# Substitutions in an antibody Fv against an Arm repeat protein

The target was an Arm repeat superfamily protein from Mesangiospermae, possibly a single domain of it.

Target sequence: MIMVQPDSIPLNQVLPVFLKVLPLKEDHEESLAVYGCICNLVLSSNPQILSLVPELVNLVAQVVVSPAETPEVKALVGRLFSHLISLYGHQMQPILSNLSPAHANALAVFAPKS

Starting Fv, with VH and VL each numbered sequentially: VH: QVQLVQSGAEVKKPGSSVKVSCKASGGTVSNYDISWVRQAPGQGLEWMGWIMPKFRIKNYAQKFQGRVIITADESSNTAYMELNSLKSEDTAVYYCAKSAYYGPDDDDEVDEDDEEIWGQGTMVTVSS VL: DIVLTQTPLSLPVSLGDQASISCRSSQSVKDFFGNSLLHWYLQKPGQSPKLLIYKASNRASGVPDRFSGSGSGTDFTLKISRVEAEDLGVYFCSQDEGGKGYTFGAGTKLELK

This is the structural model for those sequences.
Amino acid sequence: MIMVQPDSIPLNQVLPVFLKVLPLKEDHEESLAVYGCICNLVLSSNPQILSLVPELVNLVAQVVVSPAETPEVKALVGRLFSHLISLYGHQMQPILSNLSPAHANALAVFAPKS
Amino acid sequence: QVQLVQSGAEVKKPGSSVKVSCKASGGTVSNYDISWVRQAPGQGLEWMGWIMPKFRIKNYAQKFQGRVIITADESSNTAYMELNSLKSEDTAVYYCAKSAYYGPDDDDEVDEDDEEIWGQGTMVTVSS
Amino acid sequence: DIVLTQTPLSLPVSLGDQASISCRSSQSVKDFFGNSLLHWYLQKPGQSPKLLIYKASNRASGVPDRFSGSGSGTDFTLKISRVEAEDLGVYFCSQDEGGKGYTFGAGTKLELK
């Protein structure tokens, strides 16, 4: 079954609320599609999603440490994290320095290789 | 108890390079945000650059961009600062320092071993 | 770039005096959490700088409560309620503007009259 959902909802009003309810607690089967959508918004340089980088990093950390998420989902959000580091470089420092040690260790494996 | 122990004093000629080491003990250098700061005789403090080895990110002060290289080596538990094309005005004491972890707000508990620590300093004299 | 201006540059005191040192930044030093990333250091002769106050008002471990920091945004003050001999030296303010690096004030020398 192929589903196409062109969405005209105002993203600047929905994205902050949507990010706060992630990670999915019950419907993990849909995680790949949800995080794929978020990755596409970041890759297209969507201005609404980029203003939420601290929330994105927190979300990625929660997904990566979650035992409920598949390795495929974790790899996808790990690539998102790697991309954010590549985009923002040293500007990520305040966000990264405030991560808990557990979250920092979990995300470090996805830092871009030189 | 974390300590940062720096390499010994050096005397250099103009145009050469210096590489100062900063070895961590009681902790792991790749877990720290390491800054390099220098102080010319009788002068104030001047920040040179910073490295966050865990995430492989770094930044240099604009004044030193192109002349300074800051690295960290996990296997030796040592951070390094290399300054190239030395001039007499580069004569200074060079410090490494690790930042403490304070969390995202003022209420976060700080591990008593996670304090800001400075190395003892390394005098670099550029004669000419 | 942020410029930190300390006043005074030299502060002669008698032991037991109250001392007050000002640090003004050319721009706000707040991070995205709302914390003022303005710190105070003491450097005694022949020693490395030592952190006294972080995030404008928080005393570092082992720092006596006679030291207090205040201010937000661009105007900051370090106070010493009763100066002791061990408090003599050069005081620096610094800012940590989130990954851009640190900037230091020129220093204030606290010395006996």

Nothing was measured at the bench; every structure and every effect on binding was a computed prediction.

## VH p.Asp33Lys + p.Arg56His

With VH p.Asp33Lys + p.Arg56His, predicted binding moved upward. In CDR-H1, Asp33 had only grazed target Gln93 and Ser97, whereas the longer lysine lay against Gln93. In CDR-H2, His56 kept the arginine's contact with target Lys113 but gave up its hydrogen bond to the Ala111 backbone, and neighbouring VH Phe55 now reached Ala111. The added packing may have outweighed the lost bond, although neither substitution was tested alone. This variant became the reference.

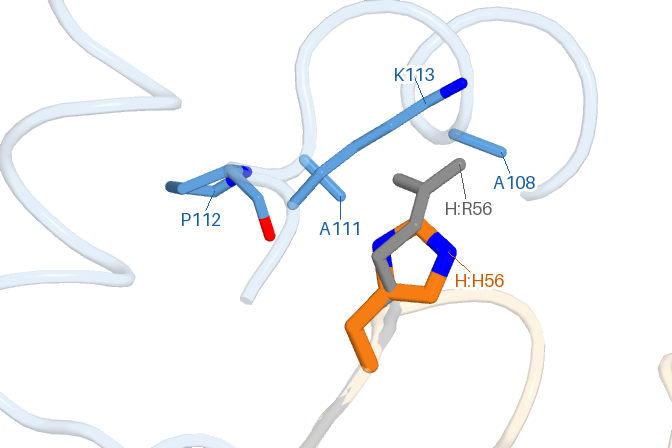
VH p.Arg56His, with the old side chain in gray, the new one in orange, and target Ala108, Ala111, Pro112 and Lys113 in blue. Throughout, dashed lines are the polar contacts of just the one model drawn; only those that persist from model to model count as bonds in the text.

## VH p.Ser30Arg + p.Met52Asn

Were the reference to take on VH p.Ser30Arg + p.Met52Asn, the prediction was that binding would stay about the same. Arg30 in CDR-H1 just reached target Ala108, where serine had made no lasting contact. In CDR-H2, Asn52 replaced the methionine's packing against target Gln93 and Leu96 with a hydrogen bond to Gln93, and VH Phe55 lost target Ala111. A polar gain perhaps offset a nonpolar loss. The reference was kept.

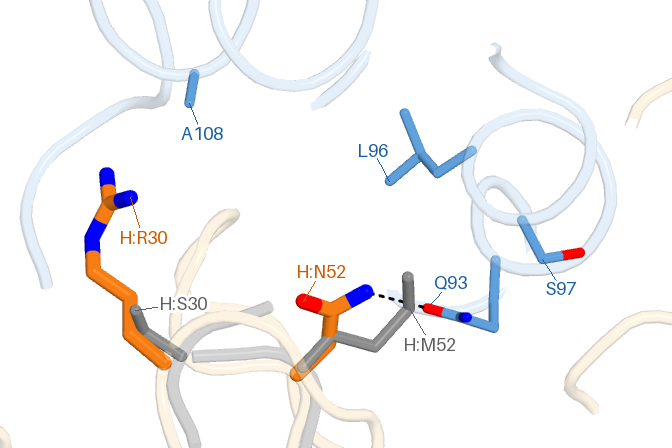
VH p.Ser30Arg + p.Met52Asn beside target Gln93, Leu96, Ser97 and Ala108.

## VH p.Trp50His + p.Lys54Ser

The next variant carried VH p.Trp50His + p.Lys54Ser, and the computed outcome was a decline in binding. Both CDR-H2 side chains became smaller. Trp50 had rested against target His90 and Gln93, but histidine only brushed Gln93. Lys54 had run alongside target Ala104 and Ala108 while hydrogen bonding to Asn105; serine kept just a faint touch on the alanines, probably for lack of reach.

The pose shifted, bringing VH Asn31 and Tyr32 onto target Pro101 and taking VH Lys33, VH Asn59 and VL Phe32 off target Gln93, His90 and Pro54, respectively. Neither substitution was retained.

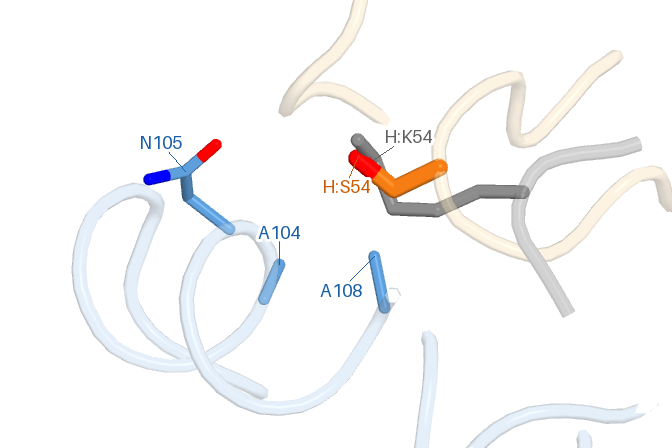
VH p.Lys54Ser beside target Ala104, Asn105 and Ala108.

## VH p.Ile57Arg + p.Asn59Phe

For VH p.Ile57Arg + p.Asn59Phe, the direction of predicted binding was steeply downward. Ile57 in CDR-H2 had sat loosely near target Ile85, Gly89, His90, Gln93 and Leu96. Arginine pressed against Gln93 and Leu96, while Phe59 lost the asparagine's contact with His90. The Fv moved, separating VH Lys33 from target Gln93, VH Trp50 from His90 and VH Lys54 from Ala104. Extra bulk, or a charge in a partly nonpolar space, may have displaced the loop. The reference stood.

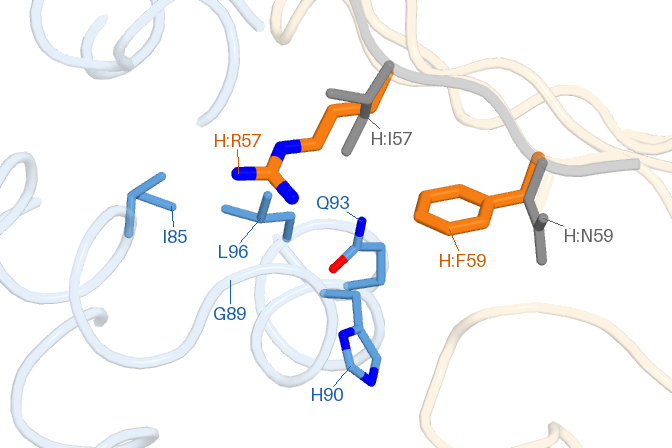
VH p.Ile57Arg + p.Asn59Phe near target Ile85, Gly89, His90, Gln93 and Leu96, with the old binder laid onto the new pose.

## VH p.Met52His + p.Tyr102Trp

Had the binder adopted VH p.Met52His + p.Tyr102Trp, the expected result would have been a large loss of binding. His52 met target Ser97 in place of Gln93 and Leu96, and position 102 in CDR-H3 made no stable contact with either side chain. VH Asn31 and Tyr32 again moved onto target Pro101, while VH Trp50 lost His90 and Gln93, and VH Lys33 also left Gln93. A rigid ring may have fitted poorly where flexible methionine had lain, though an indirect effect of Trp102 could not be excluded. The pair was set aside.

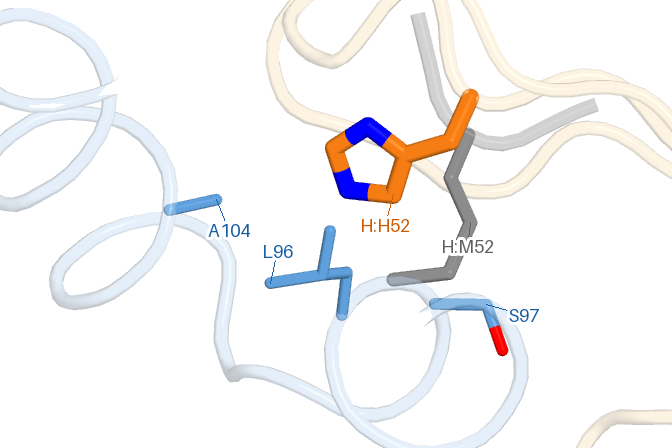
VH p.Met52His near target Leu96, Ser97 and Ala104, with the old binder superposed on the new pose.

## VH p.Lys33Leu + p.Phe55Ile

The binder received VH p.Lys33Leu + p.Phe55Ile, and its modelled binding declined. Phe55 in CDR-H2 had covered a hydrophobic patch formed by target Phe81, Leu96, Ala104, Leu107, Ala108 and Ala111. Isoleucine reached only Ala104 and Ala108. The Fv took up a different pose, with VH Leu33 against target Pro101 and Asn105, away from the lysine's partner, Gln93. This suggested that the patch needed the breadth of an aromatic ring, but the loss of Lys33 may also have mattered. The reference was unchanged.

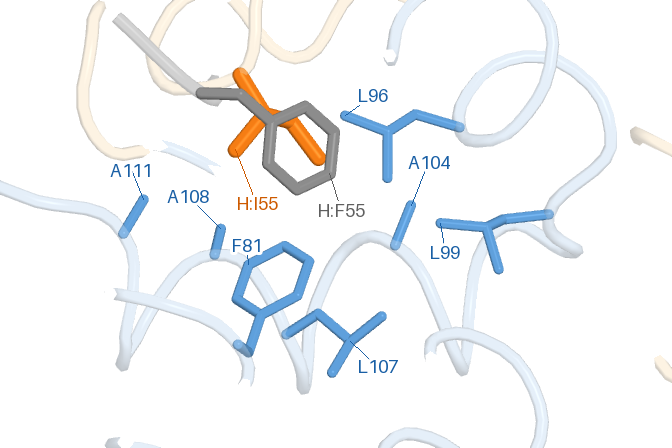
VH p.Phe55Ile among target Phe81, Leu96, Leu99, Ala104, Leu107, Ala108 and Ala111.

## VH p.Gly103Phe + VL p.Asp31Gln

With VH p.Gly103Phe + VL p.Asp31Gln, predicted binding went sharply downward. Gly103 in CDR-H3 had skimmed target Ser97 and Asn98, and phenylalanine settled against Ser100 and Pro101. VL position 31, in CDR-L1, had no steady partner before or after. Target Asn98 exchanged its contact with VL Phe33 for one with VL Phe32 and a hydrogen bond to VL Lys55. These contacts did not explain so large a fall; possibly the loop depended on glycine's backbone freedom. The variant was dropped.

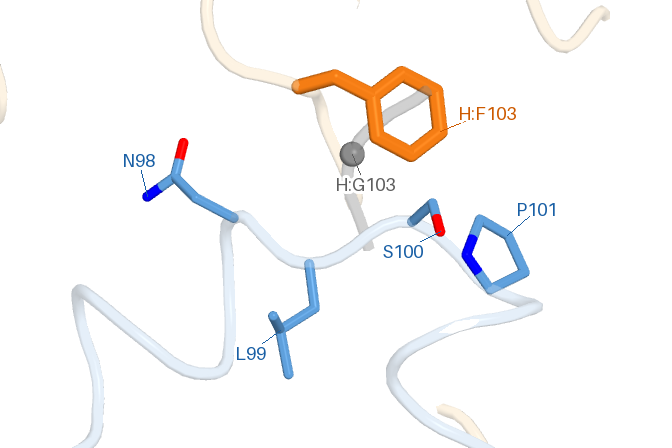
VH p.Gly103Phe beside target Asn98, Leu99, Ser100 and Pro101.

## VH p.Trp50Asn + VL p.Gly99Gln

Were the Fv to carry VH p.Trp50Asn + VL p.Gly99Gln, the calculation indicated that it would bind less well. VH Asn50 hydrogen bonded to target Gln93 but lacked the indole's packing against His90 and Gln93. In CDR-L3, Gln99 lost the glycine's backbone hydrogen bond to target His90 and made only glancing contact with Leu50, His90 and Gln91. VH Ile57 replaced VH Lys33 against target Gln93, and VH Tyr101 gained Asn98, apparently without making up the difference. Neither substitution went forward.

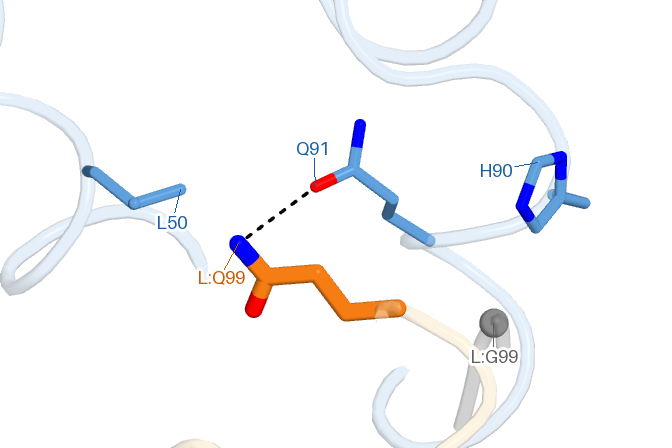
VL p.Gly99Gln near target Leu50, His90 and Gln91.

## VH p.Trp50Tyr + p.Tyr102Val

Another variant introduced VH p.Trp50Tyr + p.Tyr102Val, and the predicted outcome was weaker binding. Tyr50 held target Gln93 but not His90, and Val102 lightly touched target Ser97 and Asn98. VH Ile57 picked up His90 and VH Tyr101 picked up Ser97. Histidine, asparagine and tyrosine at VH position 50 had now all lost the packing on His90 and all accompanied a decline. That pointed to a need for the full indole, although each had come with a second substitution. The reference remained.

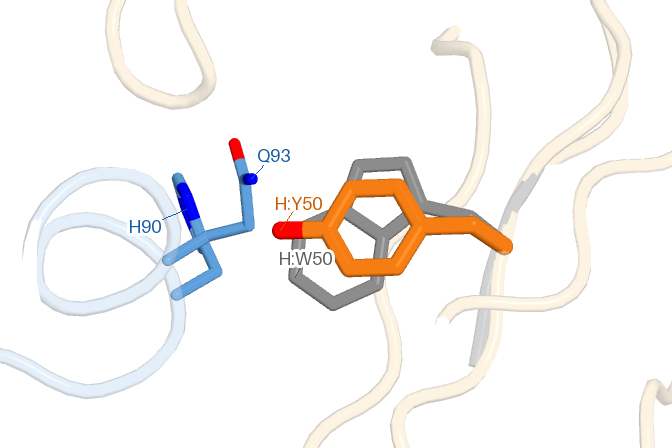
VH p.Trp50Tyr beside target His90 and Gln93.

## VH p.Lys58Tyr + VL p.Gly99His

For VH p.Lys58Tyr + VL p.Gly99His, computed binding showed no clear movement. Tyr58 in CDR-H2 stayed at the fringe of target His90, as lysine had. VL His99 traded the backbone hydrogen bond to His90 for packing against target His90 and Gln91. VH Ile57 also met target Gln93, and VH Tyr101 hydrogen bonded to the Asn98 backbone. The added contacts brought no net predicted benefit, so the reference was kept.

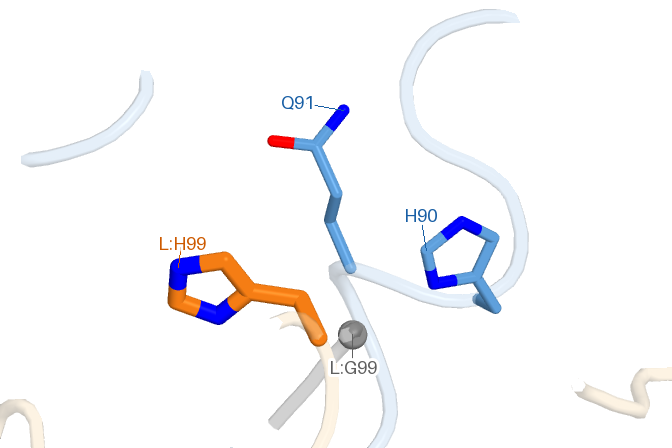
VL p.Gly99His beside target His90 and Gln91.

## VH p.Tyr102Ile + p.Asp105Glu

Had the reference taken on VH p.Tyr102Ile + p.Asp105Glu, its expected binding would have been much the same. Neither CDR-H3 position engaged the target steadily, before or after, which probably accounted for the tolerance. These substitutions were not carried forward.

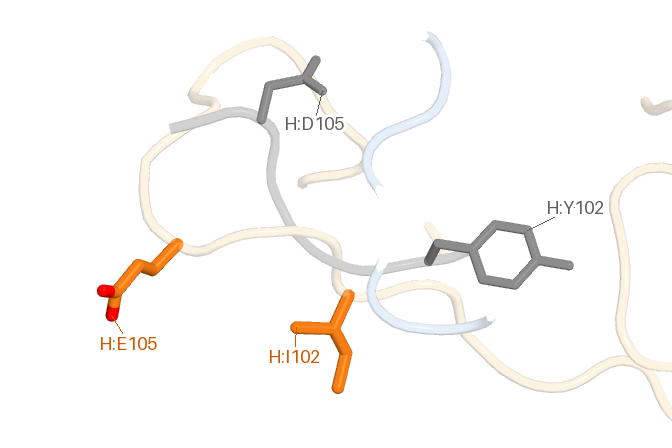
VH p.Tyr102Ile + p.Asp105Glu, with the old binder laid onto the new pose and no target residue near enough to draw.

## VH p.Tyr102Pro + p.Gly103Glu

CDR-H3 was altered by VH p.Tyr102Pro + p.Gly103Glu, and predicted binding was essentially unchanged. Pro102 grazed target Leu99 and Pro101, while Glu103 lost the glycine's marginal contacts. At target His90, packing by VL Lys100 appeared and the backbone hydrogen bond from VL Gly99 disappeared. Glycine was thus replaceable at VH position 103, at least beside proline, making bulk or the accompanying VL substitution a likelier cause of the earlier fall with Phe103. The reference stayed as it was.

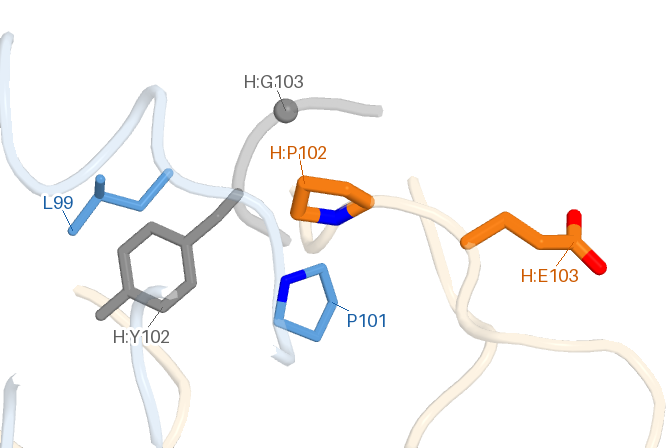
VH p.Tyr102Pro + p.Gly103Glu near target Leu99 and Pro101, with the old binder superposed on the new pose.

## VL p.Leu38Ile + p.Lys100Asp

With VL p.Leu38Ile + p.Lys100Asp, the direction of modelled binding was upward. Position 38 in CDR-L1 made no persistent target contact in either form. In CDR-L3, Asp100 just reached target His90, where lysine had had no steady partner, and VL Gly99 lost its backbone hydrogen bond to that histidine. A carboxylate may have suited the neighbourhood of His90 better than a positive charge, or Ile38 may have adjusted the loops from within; the contacts alone did not explain the gain. This variant became the reference.

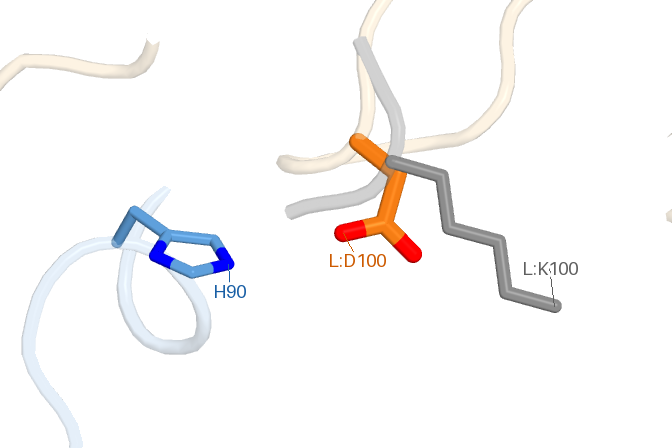
VL p.Lys100Asp near target His90.

## VH p.Ile57Gly + VL p.Gly98Leu

Were the new reference to acquire VH p.Ile57Gly + VL p.Gly98Leu, the prediction was that binding would fall severely. VH Ile57 had lightly touched target Ile85, Gly89, Gln93 and Leu96, and VL Gly98 in CDR-L3 had lain close to target Gln93 and Pro94. The variant could not be placed reliably on the target, so its contacts were unknown. Glycine might have loosened CDR-H2, or leucine might have crowded the target helix. Neither was retained.

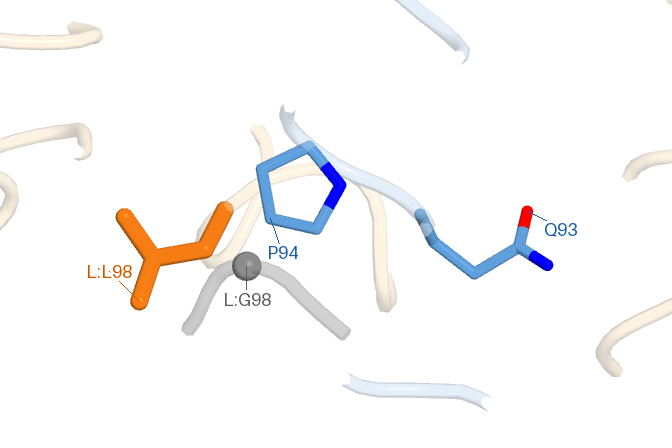
VL p.Gly98Leu with target Gln93 and Pro94.

## VH p.Asp33Lys + p.Arg56His + VL p.Leu38Ile + p.Lys100Asp

The best design overall combined these four substitutions. It had a confidently modelled interface and was predicted to bind far better than the starting Fv.

Final sequence: VH: QVQLVQSGAEVKKPGSSVKVSCKASGGTVSNYKISWVRQAPGQGLEWMGWIMPKFHIKNYAQKFQGRVIITADESSNTAYMELNSLKSEDTAVYYCAKSAYYGPDDDDEVDEDDEEIWGQGTMVTVSS VL: DIVLTQTPLSLPVSLGDQASISCRSSQSVKDFFGNSLIHWYLQKPGQSPKLLIYKASNRASGVPDRFSGSGSGTDFTLKISRVEAEDLGVYFCSQDEGGDGYTFGAGTKLELK

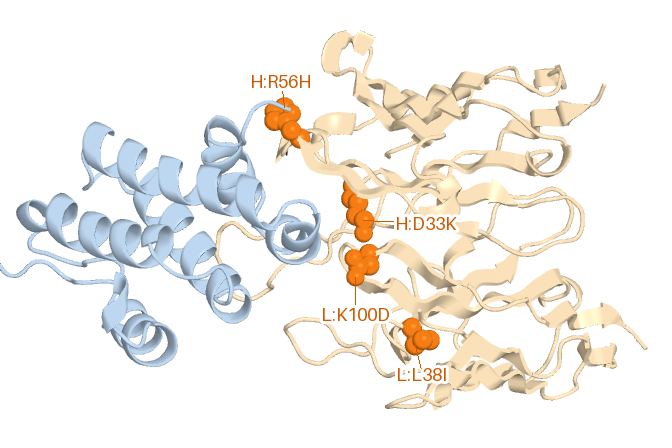
The final complex, with the target in pale blue, the binder in pale orange and the side chains that differ from the start as orange spheres.

## What the predictions favoured

CDR-H2 carried most of the interface. The predictions favoured a broad aromatic at VH position 55, where phenylalanine covered the hydrophobic patch around target Phe81, Ile85, Leu96 and Leu107, and tryptophan at VH position 50 against target His90 and Gln93. A long hydrogen bond donor suited VH position 54, passing target Ala104 and Ala108 to reach Asn105. VH position 52 accepted methionine or asparagine, both of which engaged Gln93.

Around this core, VH Lys33 hydrogen bonded to target Gln93, VH His56 met Ala111, VH Asn59 met His90, and VH Tyr101 held Leu99 and Pro101. VL Phe32 and Phe33 supplied aromatic surface for target Pro54, Pro94, Ile95 and Asn98. Aspartate at VL position 100, together with VL Ile38, was favoured even without the hydrogen bond from VL Gly99 to His90.

Because substitutions always came in pairs, each positional preference remained an inference. On that footing, the predictions argued against shrinking VH Trp50, Lys54 or Phe55, putting rings at VH positions 52, 59 or 103, replacing VH Ile57 with arginine or glycine, and putting leucine in place of VL Gly98. They favoured a binder that held the target's hydrophobic patch and its His90 and Gln93 surface at the same time.